# Nanobody design against a Bacteroidota RNA methyltransferase

Target, an RNA methyltransferase from Bacteroidota (possibly a single domain): MAYNENTVQRIRGFLQHTGMDFYEKEMFRGICFMVDDKMCCAAHIDKASGANYLLCRIGDEAYAGALEKDYVIPMEFTGKSMKGYVYVIEDGFRSAKDLAYWLQLCVDFNPFAKRSKRK

Starting nanobody, numbered sequentially rather than by an antibody scheme: QVQLVESGGGLVQAGDSLRLSCAASGRGFSRLALGWFRQAPGKERERVASIEPSDGSTDYADSVKGRFTISRDNAKRTLYLQMNTLKPEDTAVYYCAAEEPLYYLYWGQGTQVTVSS

Predicted structure:
Amino acid sequence: MAYNENTVQRIRGFLQHTGMDFYEKEMFRGICFMVDDKMCCAAHIDKASGANYLLCRIGDEAYAGALEKDYVIPMEFTGKSMKGYVYVIEDGFRSAKDLAYWLQLCVDFNPFAKRSKRK
Amino acid sequence: QVQLVESGGGLVQAGDSLRLSCAASGRGFSRLALGWFRQAPGKERERVASIEPSDGSTDYADSVKGRFTISRDNAKRTLYLQMNTLKPEDTAVYYCAAEEPLYYLYWGQGTQVTVSS
């Protein structure tokens, strides 16, 4: 399993409740939630550990503060941190209140996110 | 950029095997998660199998576990899908794909697999 189905349903419910226009995109590494054709957040299971992660695109302003939390991991690609992106381990989003905190940061950043060109 | 070209599809009988190949060109092949999606007529596209670039770990859809095997050969820049014990339900267009970090897939053009009873 590349993602936890319960996590996907919790994210979907949040975005629907806020009235956001979004769609879901299945990837090899999980389910990506797209808002305004930009990645907002994703559900991801780490294959090595089996850990259930929430991937959050929160932008540079929130990034440093988010990394101070014990349950937050920087997202890395080829050994380099991807600024503005964090993984939250399940303890960091287990409650409805904690999940809403992270998802609201993603939603708040999304209008400022750079759009990727399709290839 | 990565370009992907599938081959090996065809018409087979239930119980047969097929091996799909995906030839890749362009930069970054060894750093991308690779895999296969399929789309049957009238159905949504579904993930079939994937293989990670770093440790080669694999993942399979429940419907193909134990029957399909994904593998990659970085020297040949080729991804494979060995499909054993094929069923009519496996009939679909099979797409090779490569995942960029965060949210983009590069797609091949697809190869048709048809499994008759």

None of these binders was made or assayed; all structures and binding effects are predictions.

## Step 1: p.Glu99Asn

The binder's Glu99, in CDR3, lay against target Met27, Phe28 and Arg29, hydrogen-bonding to the backbone of the last two and forming a salt bridge with Arg29. Due to p.Glu99Asn, the predicted interaction was severely undermined, and the starting sequence remained the working design. No reliable pose emerged. Shorter and uncharged, asparagine probably could not maintain that network.

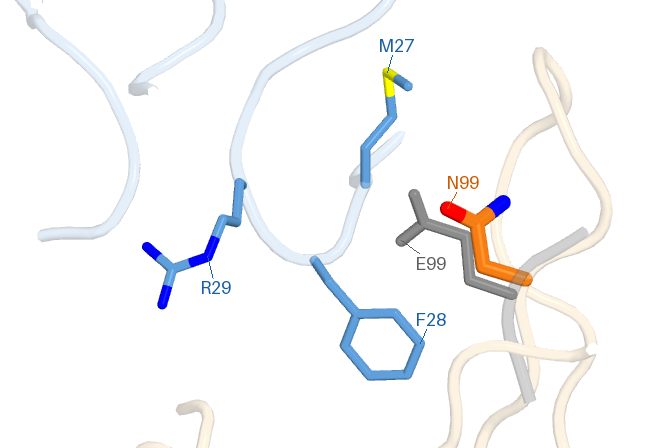
The p.Glu99Asn site with target Met27, Phe28 and Arg29; close-ups show old side chains in gray, new ones in orange and target residues in blue. The close-ups each come from a single predicted structure, whose polar contacts are dashed; the text counts only contacts that most of the models share.

## Step 2: p.Leu102Phe, p.Tyr103Leu, p.Leu105Asp

In CDR3, Leu102 touched target Met82 and Tyr85, Tyr103 touched Cys32 and made a backbone hydrogen bond to Lys25, and Leu105 met Met27 and Phe28. Following these substitutions, the modelled complex was about equally stable, and they were not kept.

Phe102 settled among target Arg29, Cys32, Ala42, His44, Leu55 and Met75, Leu103 took over Met82 and Tyr85, and Asp105 paired with Lys25 and Lys117. The binder's Glu99 lost its salt bridge, so gains and losses may have cancelled.

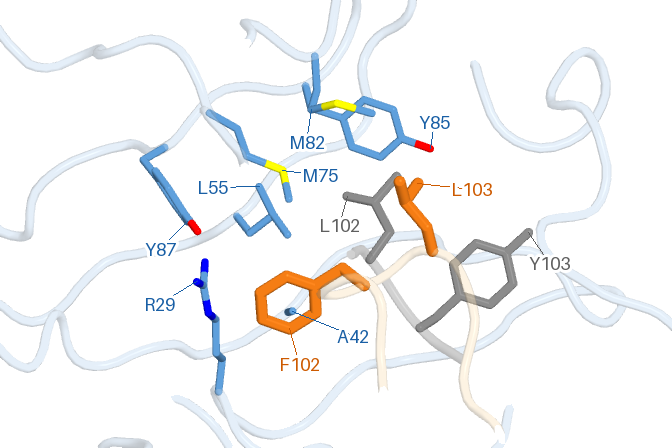
p.Leu102Phe and p.Tyr103Leu with target Arg29, Ala42, Leu55, Met75, Met82 and Tyr85.

## Step 3: p.Glu99Lys, p.Tyr104Gln

Glu99 held the target's Met27–Arg29 stretch, while Tyr104 rested on target Ser116. The prediction was that this pair greatly weakened binding, and it was dropped. The binder could not be placed with confidence. Lysine may have been repelled by target Arg29, although its effect was not separated from the glutamine's.

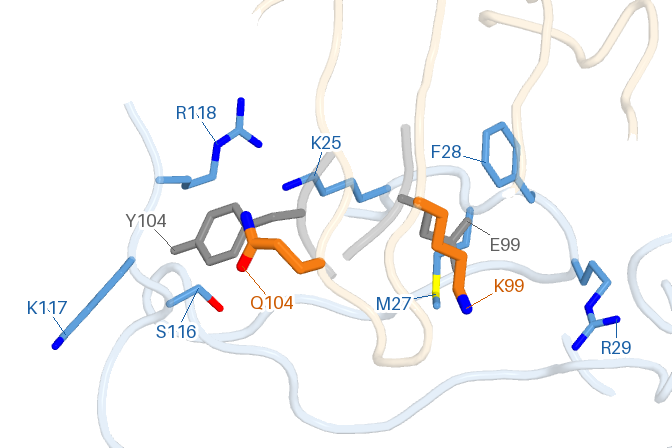
p.Glu99Lys and p.Tyr104Gln with target Met27–Arg29 and Ser116–Arg118.

## Step 4: p.Leu32Phe, p.Ala33Ile

In CDR1, Leu32 had no consistent target contact and Ala33 only grazed target Phe28 and Arg29. After these substitutions, the binder was expected to bind tighter, and this became the working design. Ile33 packed against both target residues, plausibly filling space that alanine left empty. Phe32 made no lasting contact.

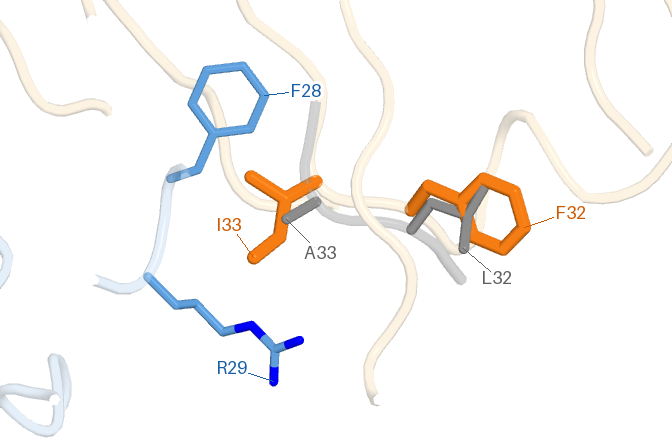
p.Ala33Ile and p.Leu32Phe with target Phe28 and Arg29.

## Step 5: p.Leu102Phe, p.Tyr103Glu

Leu102 now lay on target Met75, Met82 and Tyr85, and Tyr103 occupied a pocket formed by Met27, Arg29, Cys32, Ala42 and Leu55. Due to this pair, the computed interaction was reinforced, and both were carried forward.

Phe102 took over the pocket, also reaching target Gly30, Met39 and His44, while Glu103 hydrogen-bonded to Tyr85. The largely nonpolar pocket probably suited a phenyl ring, though Phe102 had brought no net gain with different partners in step 2.

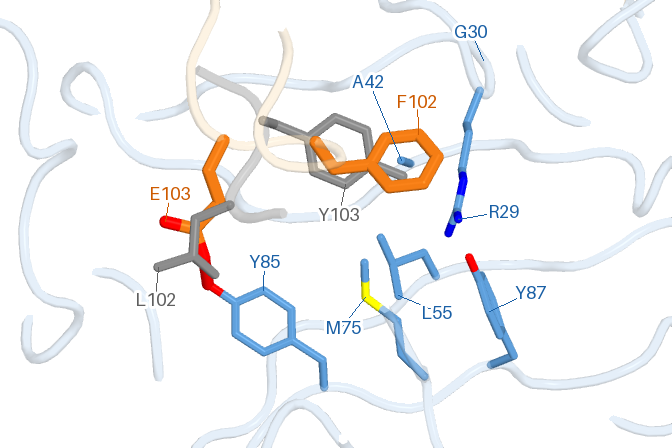
p.Leu102Phe and p.Tyr103Glu, with the old binder overlaid on the new pose, beside target Arg29, Gly30, Ala42, Leu55 and Tyr85.

## Step 6: p.Gly35Tyr, p.Tyr104Ala

Gly35, in CDR1, brushed target Phe28. Tyr104 lay along target Lys117 and Arg118, hydrogen-bonding to the latter's backbone. Following these substitutions, the predicted complex was far less stable, and neither was retained. No dependable pose was found. Tyrosine at 35 may have crowded Phe28, but trimming residue 104 could also have contributed.

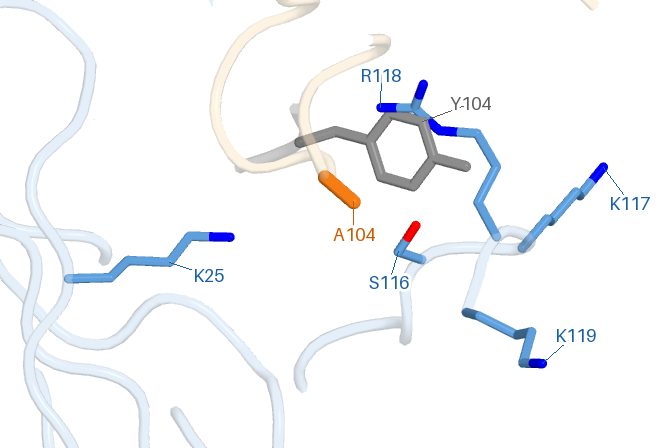
p.Tyr104Ala with target Lys25 and Ser116–Lys119.

## Step 7: p.Ile33Ala

Ile33 was in contact with target Phe28, Arg29 and Phe77. The model suggested that restoring alanine weakened binding, so isoleucine stayed. Ala33 scarcely reached Phe28 and Arg29, and the binder's Pro53 lost target Phe77. Glu99 regained its salt bridge with target Arg29, apparently too little to replace the nonpolar packing.

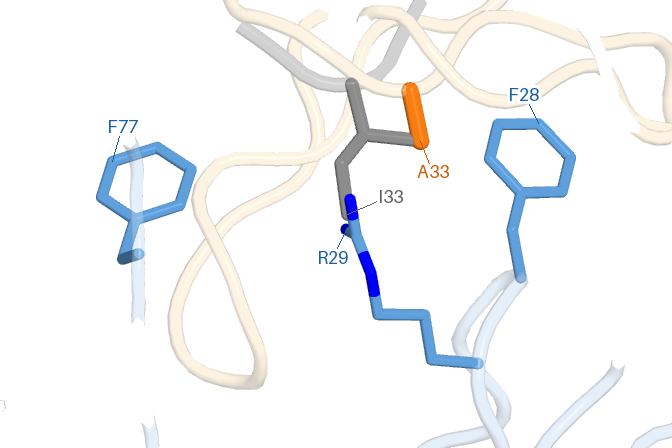
p.Ile33Ala with target Phe28, Arg29 and Phe77.

## Step 8: p.Glu52Leu, p.Ala97Met, p.Phe102Val

Glu52, in CDR2, formed a salt bridge with target Arg29; in CDR3, Ala97 touched target Phe28 and Phe102 filled the pocket. After these substitutions, the binder was predicted to bind much more loosely, and they were discarded.

Leu52 had no stable partner, Met97 still touched Phe28, and Val102 shifted to target Met39, Met75 and Tyr85. Both the lost charge pair and the smaller pocket residue were plausible causes.

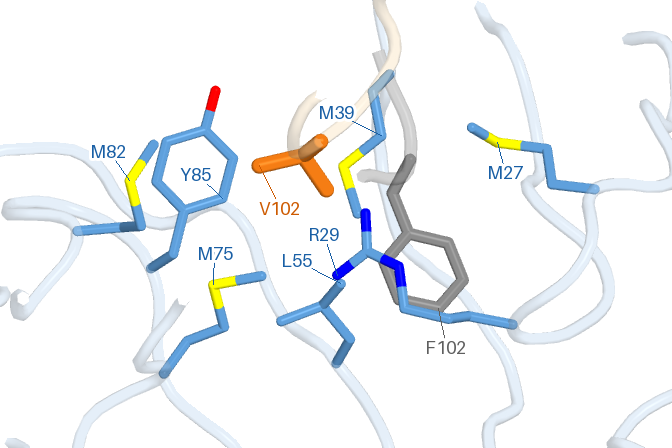
p.Phe102Val with target Met27, Arg29, Met39, Leu55, Met75 and Tyr85.

## Step 9: p.Leu34Tyr, p.Gly35Asn, p.Ser54Pro

Leu34 and Gly35 skimmed target Phe28, and Ser54, in CDR2, skimmed target Thr78. Due to these substitutions, the modelled interaction was badly undermined, and the working design stood. The pose became uncertain. Such light contacts explained little, but added bulk at 34 or 35, or a rigid proline, might have distorted the binding surface.

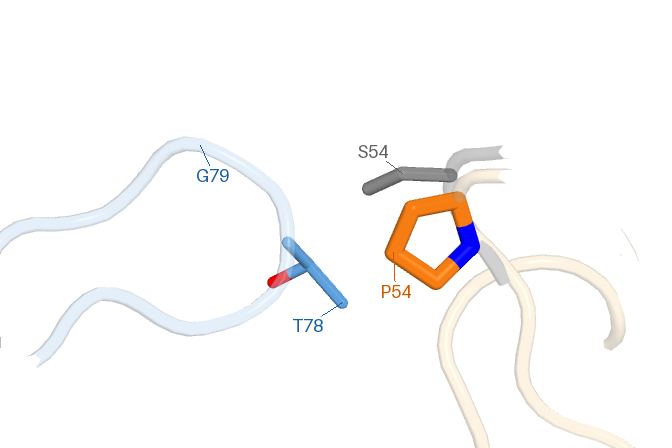
p.Ser54Pro with target Thr78 and Gly79.

## Step 10: p.Gly35Leu, p.Glu103Ser

Gly35 sat at the edge of target Phe28, and Glu103 hydrogen-bonded to target Tyr85. Following this pair, the computed complex was much less stable, and both were set aside. There was no trustworthy pose. As in steps 6 and 9, a side chain at 35 may not have fitted, though shortening residue 103 could also have mattered.

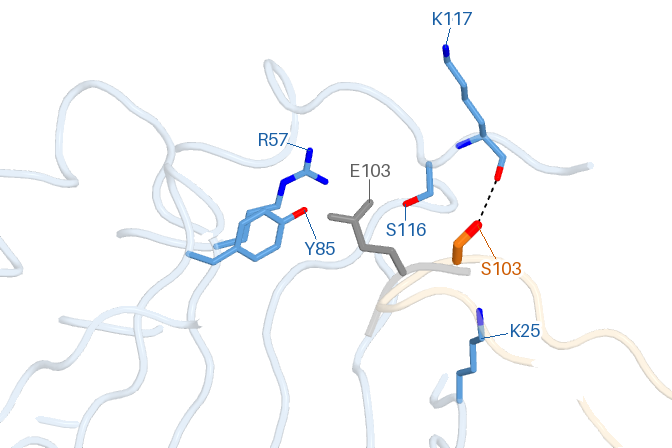
p.Glu103Ser with target Lys25, Arg57, Tyr85, Ser116 and Lys117.

## Step 11: p.Ser54Leu

Ser54 made only glancing contact with target Thr78. The prediction was that leucine left binding essentially unchanged, and it was not adopted. Leu54 did pack against Thr78, but this contact, probably peripheral, seemed to be worth little.

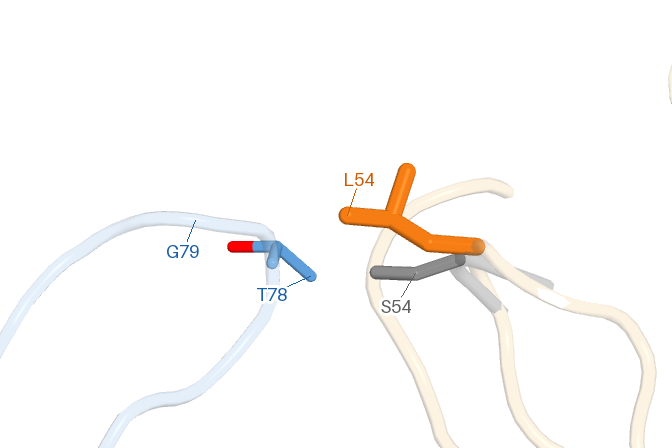
p.Ser54Leu with target Thr78 and Gly79.

## Step 12: p.Glu99Leu

Glu99 lay against target Met27 and Phe28 and hydrogen-bonded to the Phe28 backbone, without a salt bridge in this design. After p.Glu99Leu, the binder was expected to bind far more loosely, so glutamate stayed. No convincing pose remained. Leucine's side chain cannot hydrogen-bond; given asparagine's result, the site probably needed both glutamate's reach and its polar tip.

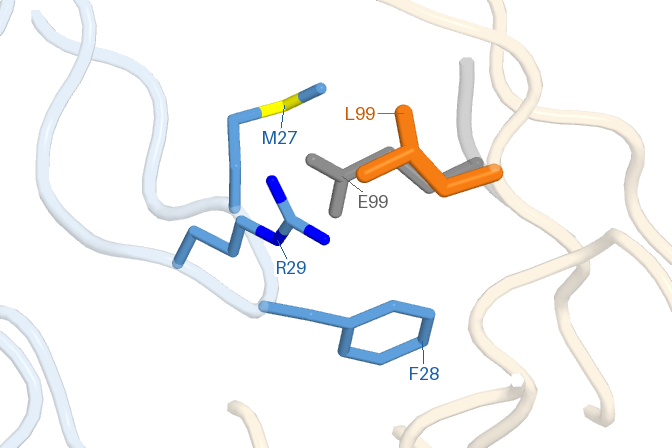
p.Glu99Leu with target Met27, Phe28 and Arg29.

## Step 13: p.Tyr104Thr

Tyr104 leaned on target Lys117 and Arg118, with a hydrogen bond to the Arg118 backbone. Due to p.Tyr104Thr, the predicted interaction was reinforced, and threonine entered the working design.

Thr104 only brushed target Met27 and Arg118. The binder's framework Arg47 gained packing and a backbone hydrogen bond with target Glu26, and Glu100 reached target Phe77, while Glu103, Phe102 and Leu105 lost target Tyr85, Met39 and Met27, respectively. The smaller residue may have let the binder seat better overall.

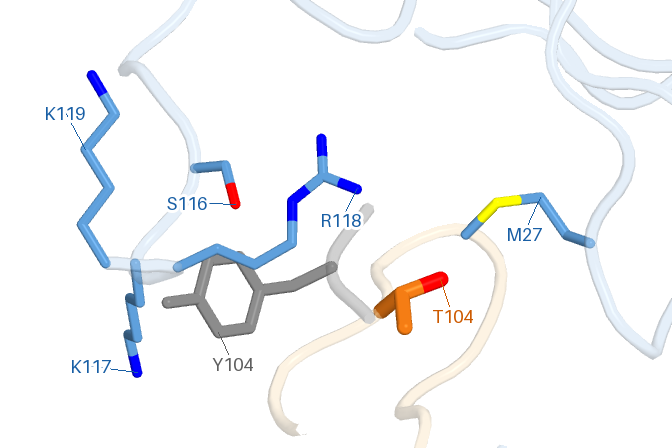
p.Tyr104Thr with target Met27 and Ser116–Lys119.

## Step 14: p.Ser30Asp, p.Ser54Ile, p.Gly56Asp

Ser30 in CDR1 and Gly56 in CDR2 had no regular target contact, and Ser54 grazed target Thr78. Following these substitutions, the modelled complex was more stable, and all were kept. Neither aspartate engaged the target and Ile54 still only grazed Thr78, so contacts did not explain the gain. Longer-range attraction to basic target residues was one possibility.

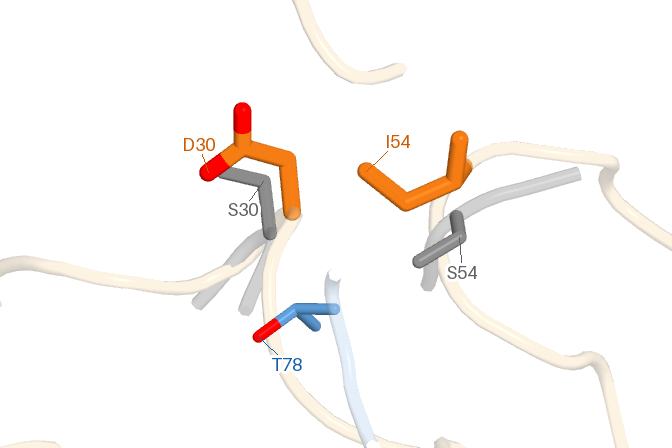
p.Ser54Ile and p.Ser30Asp with target Thr78.

## Step 15: p.Glu52Ser

Glu52 was paired with target Arg29. The model indicated that serine sharply weakened binding, and it was not retained. The binder had no well-defined pose. Short, neutral serine could not form the salt bridge, whose loss probably also contributed in step 8.

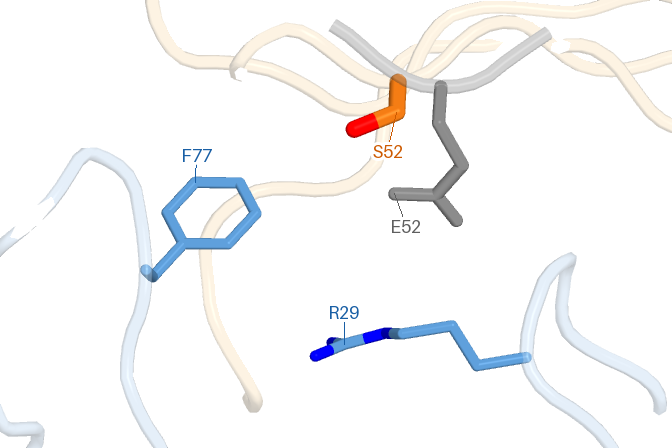
p.Glu52Ser with target Arg29 and Phe77.

## Step 16: p.Ile33Ala

In the updated working design, Ile33 still touched target Phe28, Arg29 and Phe77. After this reversion, the binder was predicted to bind much more loosely, and isoleucine stayed.

Ala33 retained only Phe28. The binder's Pro53 lost target Phe77 and Thr78, and Pro101 lost target Met75, despite new contacts from Phe32, Glu52 and Glu99. Isoleucine thus seemed to support neighboring loops too.

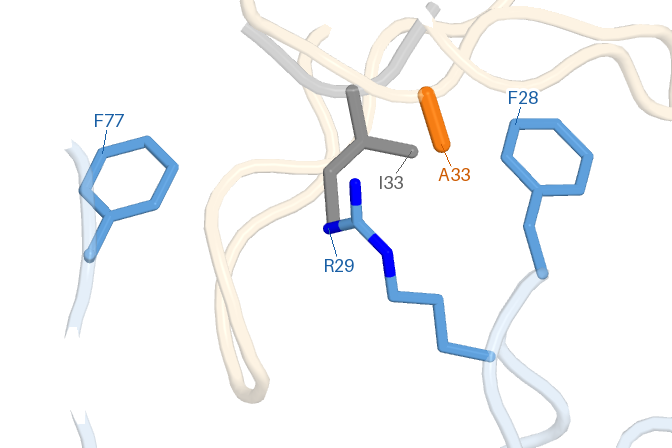
p.Ile33Ala with target Phe28, Arg29 and Phe77.

## Step 17: p.Phe32Met, p.Gly35Arg, p.Thr58Ile

Phe32, Gly35 and CDR2's Thr58 lightly touched target Phe77, Phe28 and Lys47, respectively. Due to these substitutions, the computed interaction was severely undermined, and they were dropped. No credible pose was obtained. Crowding at 35 was again a likely cause, although that position was never changed alone.

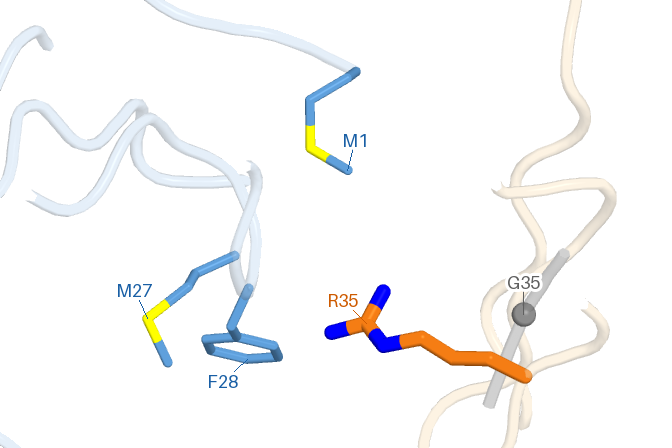
p.Gly35Arg with target Met1, Met27 and Phe28.

## Step 18: p.Asp59Glu

Asp59, in CDR2, formed a salt bridge with target Lys47. Following p.Asp59Glu, the predicted complex was less stable, so aspartate remained.

Glu59 kept the bridge and added a hydrogen bond to the backbone of target Met1. The binder's Glu100 lost target Phe77, while Ile54, Glu103 and Leu105 gained contacts. These changes did not clearly explain the decline; the longer side chain may have been costlier to hold in place.

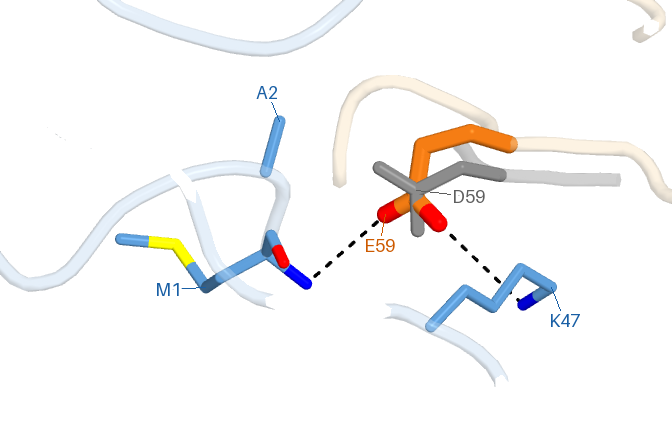
p.Asp59Glu with target Met1, Ala2 and Lys47.

## Step 19: p.Glu99Ile, p.Thr104Val

Glu99 touched target Met27 and Phe28 and hydrogen-bonded to the Phe28 backbone; Thr104 grazed Met27. The prediction was that this pair greatly weakened binding, and it was not carried forward.

Ile99 touched Phe28 without the hydrogen bond, and Val104 skimmed target Met27 and Lys117. The binder's Ile33 and Ala97 lost Phe28, and Arg47 lost its hydrogen bond to target Glu26. Earlier results made position 99 the likelier cause.

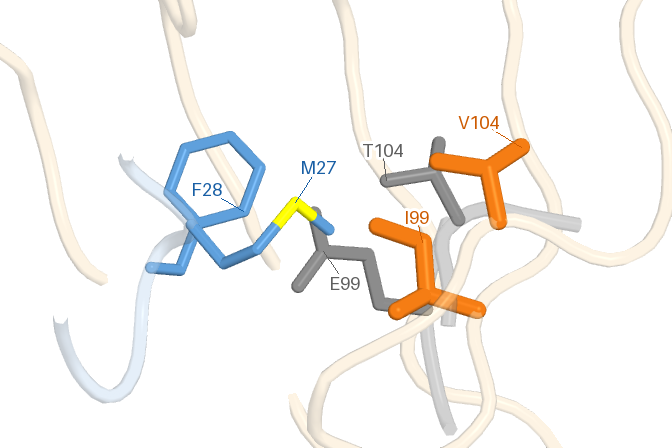
p.Glu99Ile and p.Thr104Val with target Met27 and Phe28.

## The final design and what the target favors

The best design came from step 14 and combined the substitutions of steps 4, 5, 13 and 14. Its interface was modelled with confidence, and its predicted binding was far better than the starting nanobody's.

Final sequence: QVQLVESGGGLVQAGDSLRLSCAASGRGFDRFILGWFRQAPGKERERVASIEPIDDSTDYADSVKGRFTISRDNAKRTLYLQMNTLKPEDTAVYYCAAEEPFETLYWGQGTQVTVSS

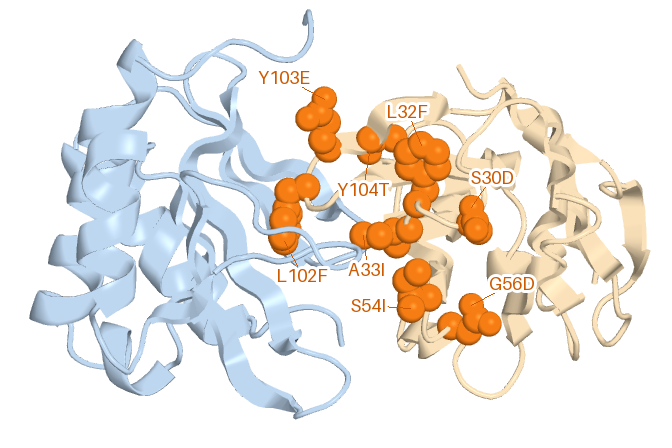
The final complex, with the target in pale blue, the binder in pale orange and side chains differing from the start as orange spheres.

The predictions favored a binder built around the target's Glu26–Arg29 stretch. Binder Ile33, Phe37, Arg47, Ser50, Ala97 and Glu99 surrounded target Phe28, while framework Arg45 and Arg47 hydrogen-bonded with target Glu26. Binder Pro53, Glu100 and Pro101 covered target Phe77.

On the binder, the preferred side chains were a bulky nonpolar one at 33, glutamate at 99 for the target backbone, glutamate at 52 for target Arg29, and aspartate at 59 for target Lys47. The best designs also placed an aromatic ring at 102 in the pocket by target Cys32, Ala42 and Leu55, alongside Glu103. Threonine was preferred to tyrosine at 104.

The predictions argued against replacing Glu99 or Glu52, shrinking Ile33 or lengthening Asp59. More tentatively, since these were tried only in combination, they argued against shrinking Phe102 or adding any side chain at Gly35. Extra contacts alone, as at position 54, did not ensure tighter predicted binding.